User: The target is the archaeal DNA-directed RNA polymerase subunit Rpo7.

Target sequence: MFVIVEVEEVVGISPKDFGKDLGPVVLSNLKRQYEGSVDEELGYVSLVLEARVDPVGKLMPRDGSTYHRCTFRLLSYFPEPQEVVPGEVVEITDFGCFVRVGPVDGLLHISQITDDFISYDEKNNMLVGRKTGRKLTVGDDVRARVVAVSLSAGGAGKIGLTTRQPYLGKLEWIEEEKAKAVQASVGSG

Starting binder sequence: MLKMYQKLKTEKKTYSLEIEGDDKAKELFIYDLDNPDEPPKVKRFKADFQKEALKAAVEYVEELEQ

The predicted pose of the binder on its target:
């Protein structure tokens, strides 16, 4: 889920930026440093929203930079185990598919898609259920559960997904499942 | 038609964000999950990318919380 994270940190201003407006310089530097990064405590950083920088800094004799206390706010994505998330299929492979969830991709392994036997149709670039004839292809909207999260600094991290539970999977499959449940409850009621 | 559903948690509230539309015009629906009986707030915007749409949504949520 996306969260707003507030961070307090000391930031350096290079001598080349002396005389410029401090706010825009710091914001630009923080965007370059943080946007698109992965951090165990901050998650997947999507945006630097704003920054407030103390105009009074300390000059460090060794490098000539000034160092300022800064408070800034991030829009971060934290995949949490057991969270149900929306996503879009962006790649099909013979071992499953990659699903874009928020700012990142998760793996929906072929064994985690359905109870049906799934085969890879290379010619049409899709995954097909043997019994149901259900198809999964690039651009499909899915609802998935996060089952594994591994965040590592300097890497993309790893997210494992499943749709092998009631009311998960491709959105059209979920609508079919809901329609069946409504008919069953009317018939039993 | 393009639909995008996300959850956003601020220090004050949790929201469900629904963004609908095409690449030229999008509508943002903001549901306050802590007050589910309230109608969603709606804002129209232009965005070329998901990231720009998320930025617009966060900015509007922050205005609402002011």
């Amino acid at each position: 889920m996306f969260v707003i994270v507030e961070v307090e940190e000391v930031v350096g201003i290079s001598p080349k930026d002396f005389g410029k407006d401090l706010g825009p310089v710091v914001l630009s530097n923080l965007k370059r440093q943080y946007e698109g990064s992965v951090d165990e405590e901050l998650g997947y950083v999507s945006l630097v929203l704003e920054a407030r920088v103390d105009p009074v800094g300390k000059l460090m004799p060794r490098d000539g930079s000034t160092y300022h206390r800064c408070t800034f706010r991030l829009l971060s994505y934290f995949p949490e185990p057991q969270e149900v998330v929306p996503g879009e299929v962006v790649e099909i492979t013979d071992f499953g598919c990659f699903v874009r969830v928020g700012p990142v991709d998760g793996l929906l392994h072929i064994s985690q898609i359905t109870d049906d036997f799934i085969s890879y149709d290379e010619k049409n670039n899709m995954l097909v259920g043997r019994k149901t004839g259900r198809k999964l292809t690039v651009g499909d909207d899915v609802r998935a559960r996060v089952v594994a999260v591994s965040l590592s600094a300097g890497g993309a991290g790893k997210i494992g997904l499943t749709t092998r539970q009631p009311y998960l999977g491709k959105l059209e499959w979920i609508e079919e499942e809901k329609a069946k449940a409504v008919q069953a409850s009317v018939g039993s009621g | 038609m393009l639909k995008m559903y996300q959850k956003l948690k601020t220090e004050k509230k949790t929201y469900s964000l629904e963004i609908e539309g095409d690449d030229k015009a999008k509508e943002l629906f903001i549901y306050d999950l802590d007050n589910p009986d309230e109608p969603p707030k709606v804002k129209r915007f232009k965005a070329d990318f998901q990231k720009e749409a998320l930025k617009a949504a966060v900015e509007y949520v922050e205005e609402l919380e002011q």

All structures and binding effects discussed here are predicted by computation, and none is measured in a laboratory.

What does K7W + L8A + K9V + T10Y do to the binder in the first round?

Expert: It underperforms in silico. The substitutions strip two positive charges from the binder's first strand and add aromatics there and in the following loop. Neither version docks convincingly, so contacts cannot explain the drop. The starting design remains the parent sequence, the best so far, on which each round builds.

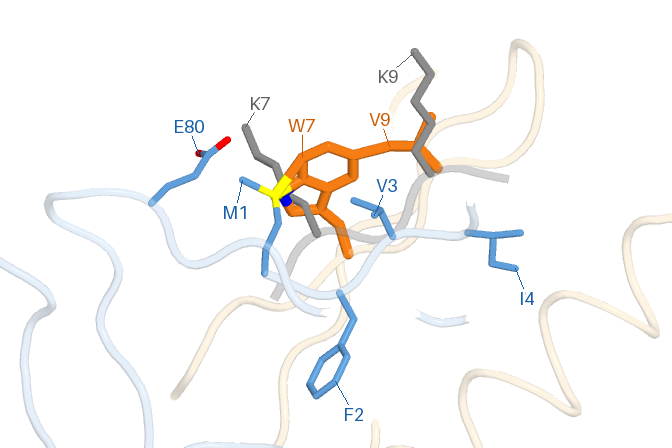
K7W and K9V near target Met1, Phe2, Val3, Ile4 and Glu80, with the old binder laid onto the new pose (old side chains gray, new ones orange, target residues blue). Each close-up shows one of several predicted models, with close polar atoms joined by dashes; the text goes by what most predictions agree on, which may be fewer bonds.

User: What about K9R + Q50H + K51H?

Expert: This is predicted to be neutral. Arg9 preserves the strand's charge, while two histidines enter the binder's helix. The placement stays uncertain, and the parent sequence is kept.

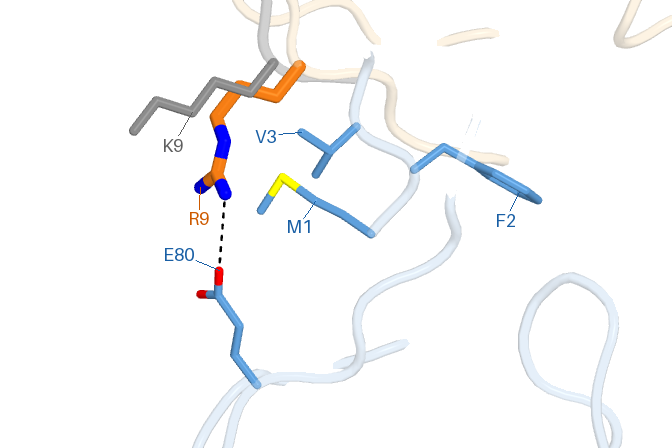
K9R with target Met1, Phe2, Val3 and Glu80.

User: How does K7D + L54E + V58F fare?

Expert: It underperforms in silico and is dropped. It reverses a charge on the binder's first strand and swaps two aliphatic helix residues for an acid and an aromatic, with no dependable binding mode emerging.

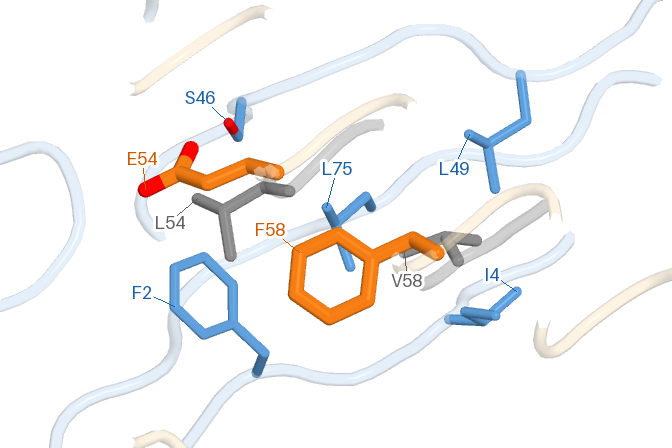
V58F and L54E with target Phe2, Ile4, Ser46, Leu49 and Leu75.

User: And L8Y alone?

Expert: The substitution is predicted to be deleterious. Tyrosine gives the binder's first strand a broader, more polar side chain, but the model still cannot place the binder reliably. Leu8 stays.

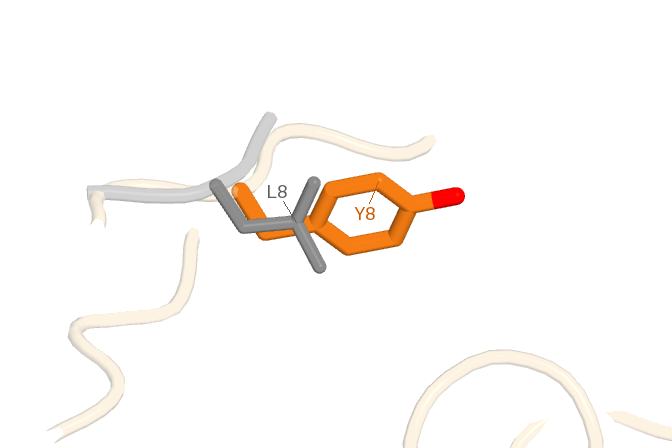
L8Y, with the old binder laid onto the new pose and no target residue near enough to draw.

User: What happens with L8M + L54K + E62D?

Expert: The variant underperforms in silico. Binder position 8 becomes more flexible, while the helix gains a positive charge and has an acid shortened. Docking remains unresolved, and nothing carries forward.

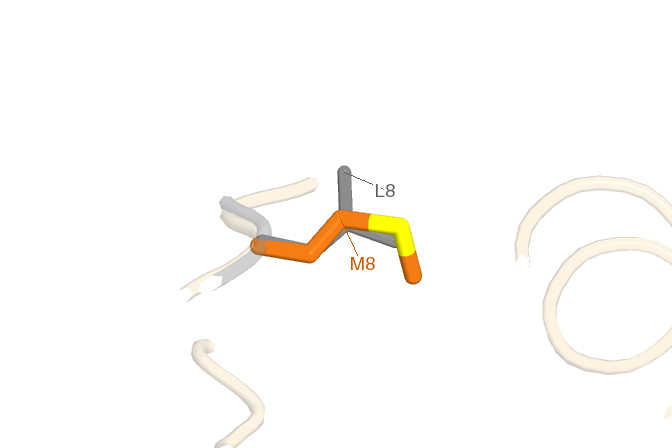
L8M, with the old binder laid onto the new pose and no target residue within drawing range.

User: Next is Q6E + K9I + V58I + E62Q.

Expert: That set is predicted to be deleterious and is discarded. The binder's first strand becomes more negative, and its helix loses an acid and gains a little bulk. There is no trustworthy interface to interpret.

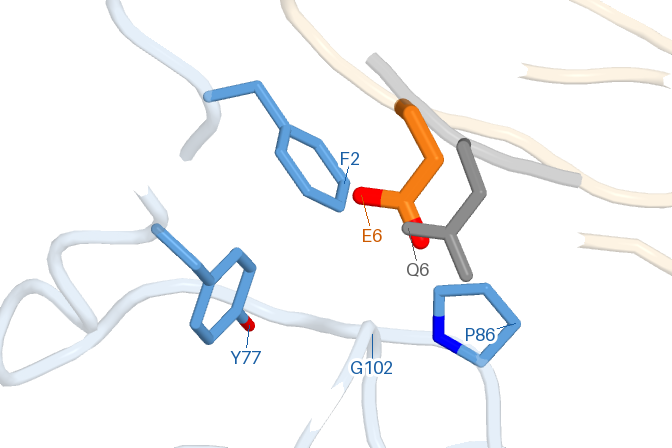
Q6E with target Phe2, Tyr77, Pro86 and Gly102.

User: What does Q6R + L8F + E62A give?

Expert: It underperforms the parent sequence in silico. A long cation and an aromatic ring on the binder's first strand, with a trimmed helix side chain, leave its position on the target in doubt.

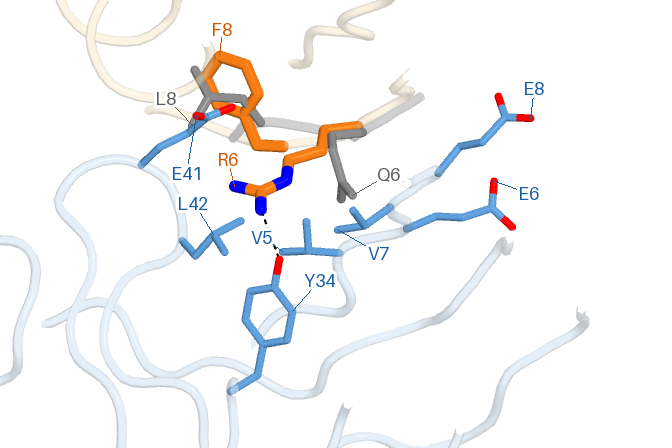
Q6R and L8F near target Val5, Glu6, Val7, Glu8 and Tyr34, with the old binder laid onto the new pose.

User: How about L54W + E62Q?

Expert: The pair is predicted to be deleterious. Both sit in the binder's helix, one adding a large ring and the other removing a charge. Without a settled complex, the cause is unclear.

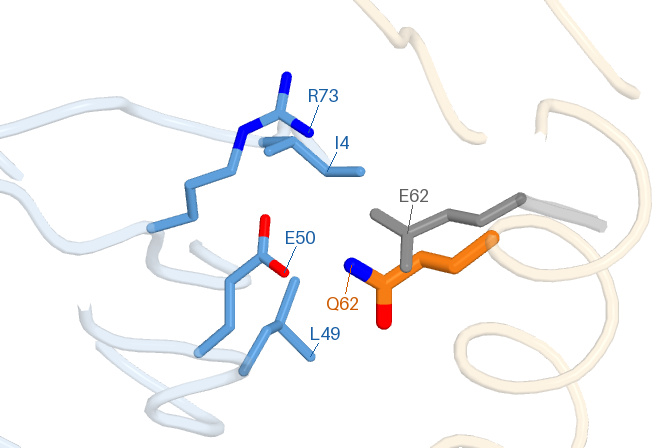
E62Q with target Ile4, Leu49, Glu50 and Arg73.

User: And Y5F + L8V + K9F + E62F?

Expert: In silico, it underperforms. The binder becomes more hydrophobic overall but finds no well-defined site, so the starting design is still the parent sequence.

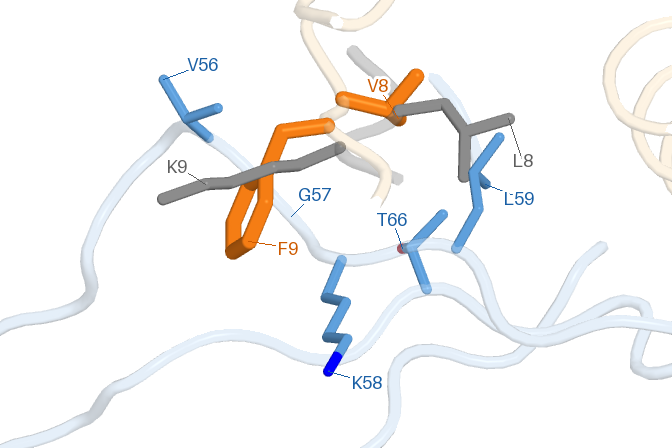
K9F and L8V near target Val56, Gly57, Lys58, Leu59 and Thr66, with the old binder laid onto the new pose.

User: What comes of Q6A + L8Y + S16E?

Expert: It outperforms the parent sequence in silico by a wide margin and replaces it. The binder now has a defined position. On its first strand, Ala6 rests against target Phe2, and Tyr8 against target Phe2, Ile4 and Leu75, a hydrophobic patch well suited to an aromatic ring. Binder Glu16, on the second strand, makes no persistent contact.

L8Y was deleterious alone, so the predicted gain needs at least one of its companions. Perhaps shrinking position 6 lets the strand lie close enough for tyrosine to reach the patch, but no variant separates Q6A from S16E.

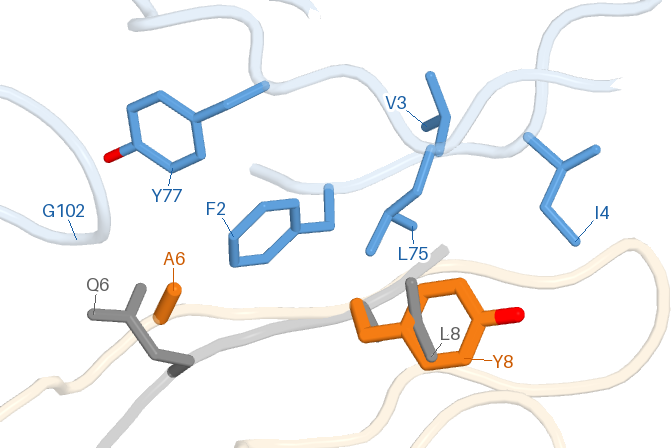
L8Y and Q6A with target Phe2, Val3, Ile4, Leu75, Tyr77 and Gly102.

User: What does Q50G do?

Expert: It is predicted to be deleterious, and Gln50 is retained. That binder helix residue only grazes target Gly102 and Pro103. With glycine the binder docks differently, and position 50 brushes target Glu40, Glu41 and Phe78 instead. Glycine tends to loosen helices, which may matter more than losing such light contacts.

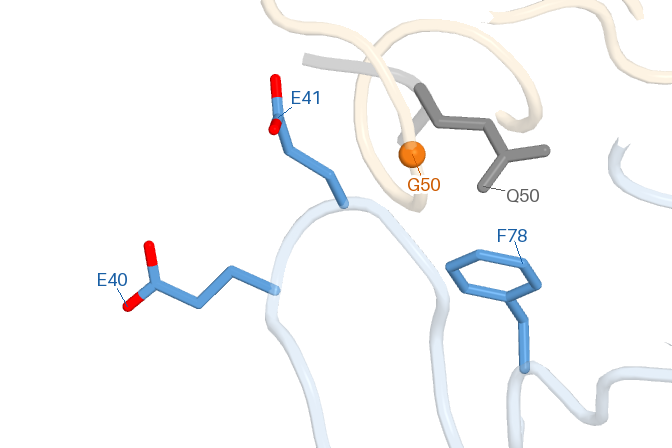
Q50G near target Glu40, Glu41 and Phe78, with the old binder laid onto the new pose.

User: What about L2V + K3L + Y5M?

Expert: This is predicted to be strongly deleterious and is not kept. The binder no longer docks reliably. In the parent sequence, Leu2 has no lasting contact, Lys3 in the opening loop forms a salt bridge with target Asp141, and Tyr5 lies against target Pro86 while hydrogen bonding, backbone to backbone, with target Gly102. Leucine cannot replace that charge pairing, which is a plausible cause, though three residues change together.

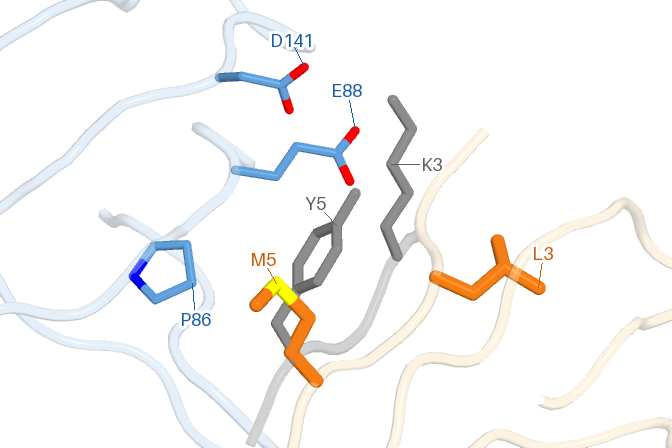
Y5M and K3L near target Pro86, Glu88 and Asp141, with the variant laid onto the earlier design's pose.

User: And Y5M + K55L?

Expert: The pair outperforms in silico and becomes the parent sequence. Binder Met5 keeps the packing on target Pro86, though the backbone bond to target Gly102 disappears. In the helix, Lys55 lightly touched target Leu47, whereas Leu55 skims both Leu47 and Leu49, a reasonable hydrophobic match. Binder Lys7 also loses a salt bridge to target Glu83.

These contacts do not clearly explain the predicted gain. Met5 is tolerated here, however, which points toward L2V or K3L as the trouble in the previous round.

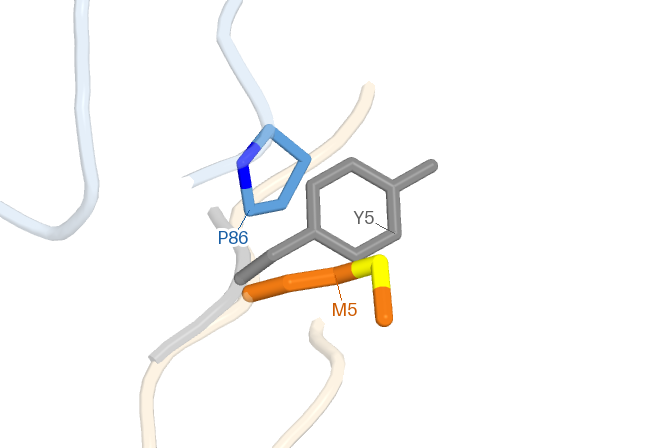
Y5M with target Pro86.

User: How does K7N fare?

Expert: It is predicted to be beneficial and is carried forward. Like the lysine, binder Asn7 pairs its backbone with that of target Phe2, but it adds a hydrogen bond to the backbone of target Val84. A short amide seems suited to reaching the main chain there. Binder Met5 also regains its backbone bond with target Gly102 and packs against target Gly87 and Glu88, suggesting a more snugly seated strand.

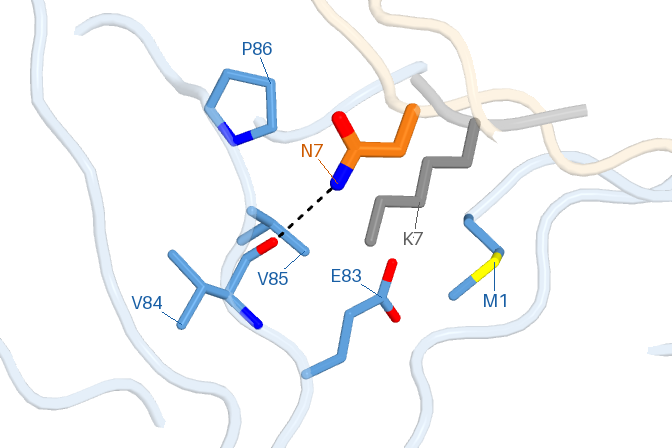
K7N with target Met1, Glu83, Val84, Val85 and Pro86.

User: What happens with N7F + E16F?

Expert: It underperforms in silico, so Asn7 and Glu16 stay. Binder Phe7 keeps the backbone pairing with target Phe2 and leans on target Pro86, but loses the hydrogen bond to target Val84. Binder Glu16 by now touches Pro86 and forms a salt bridge with target Arg143, and Phe16 preserves only the former. Binder Met5 also loses contact with target Glu88 and Asp141. The rings apparently fail to repay the lost polar interactions, though the cost of each is unknown.

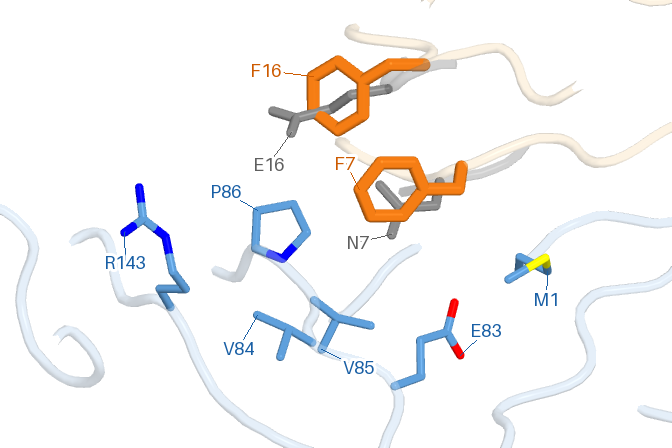
N7F and E16F with target Met1, Glu83, Val84, Val85, Pro86 and Arg143.

User: What about L2H + N35R + D48K + Y60F?

Expert: This set is predicted to be beneficial and becomes the parent sequence. None of these binder positions, three in loops and 60 in the helix, touches the target consistently before or after. Elsewhere, binder Met4 gains packing on target Pro103 and binder Asn7 a hydrogen bond to target Glu83, while binder Glu62 loses its salt bridge with target Arg73. The effect looks indirect, perhaps through the fold or a more positive charge, and no single substitution can be credited.

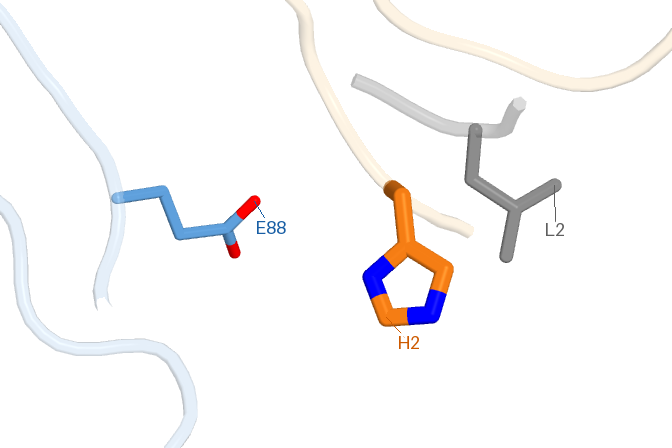
L2H with target Glu88.

User: And D37E + E59N?

Expert: The prediction is neutral, so the parent sequence stands. Lengthening an acid in a binder loop and removing a charge from its helix makes little difference, consistent with neither position holding a contact with the target in either version.

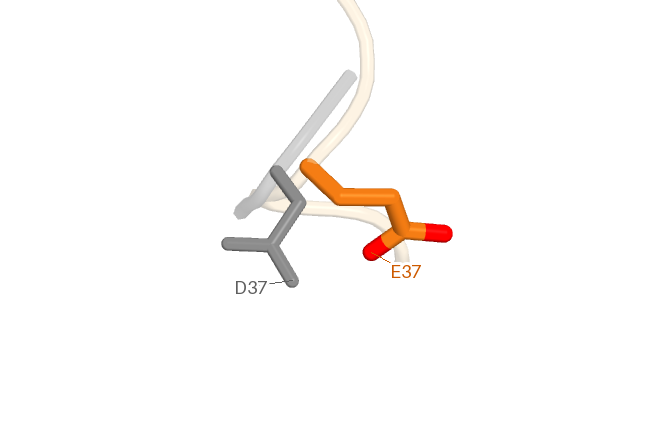
D37E, with no target residue close enough to draw.

User: Which design comes out best overall?

Expert: The one reached with L2H + N35R + D48K + Y60F, which also carries Q6A + L8Y + S16E, Y5M + K55L and K7N. It far outperforms the starting design in silico, and its interface is predicted with confidence.

Final binder sequence: MHKMMANYKTEKKTYELEIEGDDKAKELFIYDLDRPDEPPKVKRFKAKFQKEALLAAVEFVEELEQ

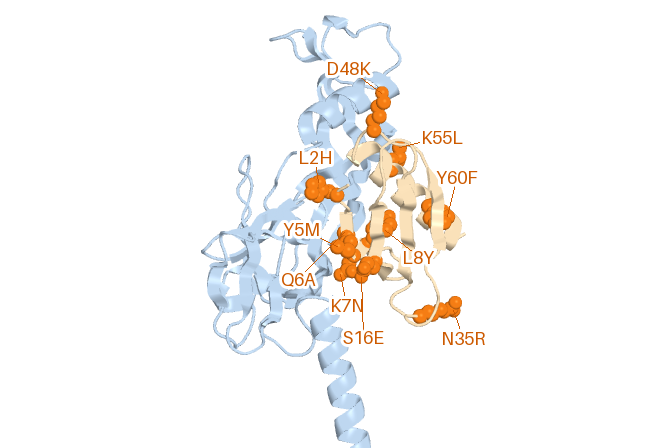
The whole final complex, with the target pale blue, the binder pale orange and the side chains that differ from the start as orange spheres.

User: What does this target want from a binder?

Expert: The predictions favor a strand running along the target's N-terminal strand, with binder residues 7 and 9 hydrogen bonding to the backbone of target Phe2, and residue 5 to that of target Gly102. They favor small Ala6 together with aromatic Tyr8 over the patch of target Phe2, Ile4 and Leu75, although tyrosine alone is not enough. Binder Met4 covers target Phe2, Gly102 and Pro103, and Met5 lies along target Pro86 to Glu88. From the binder's helix, aliphatic Leu54 and Val58 extend the hydrophobic contact over target Leu47, Leu49 and Leu75.

Around this core, the models favor matched polar groups. The best-supported is a short amide at binder position 7, reaching target Glu83 and the backbone of Val84. Binder Lys3 pairs with target Asp141, binder Glu16 with target Arg143, and binder Lys51 with target Glu35, though none of these salt bridges is tested alone.

The predictions argue against glycine at binder position 50. With less certainty, because those substitutions come in groups, they also disfavor replacing the polar side chains at binder positions 3, 7 and 16 with hydrophobic ones.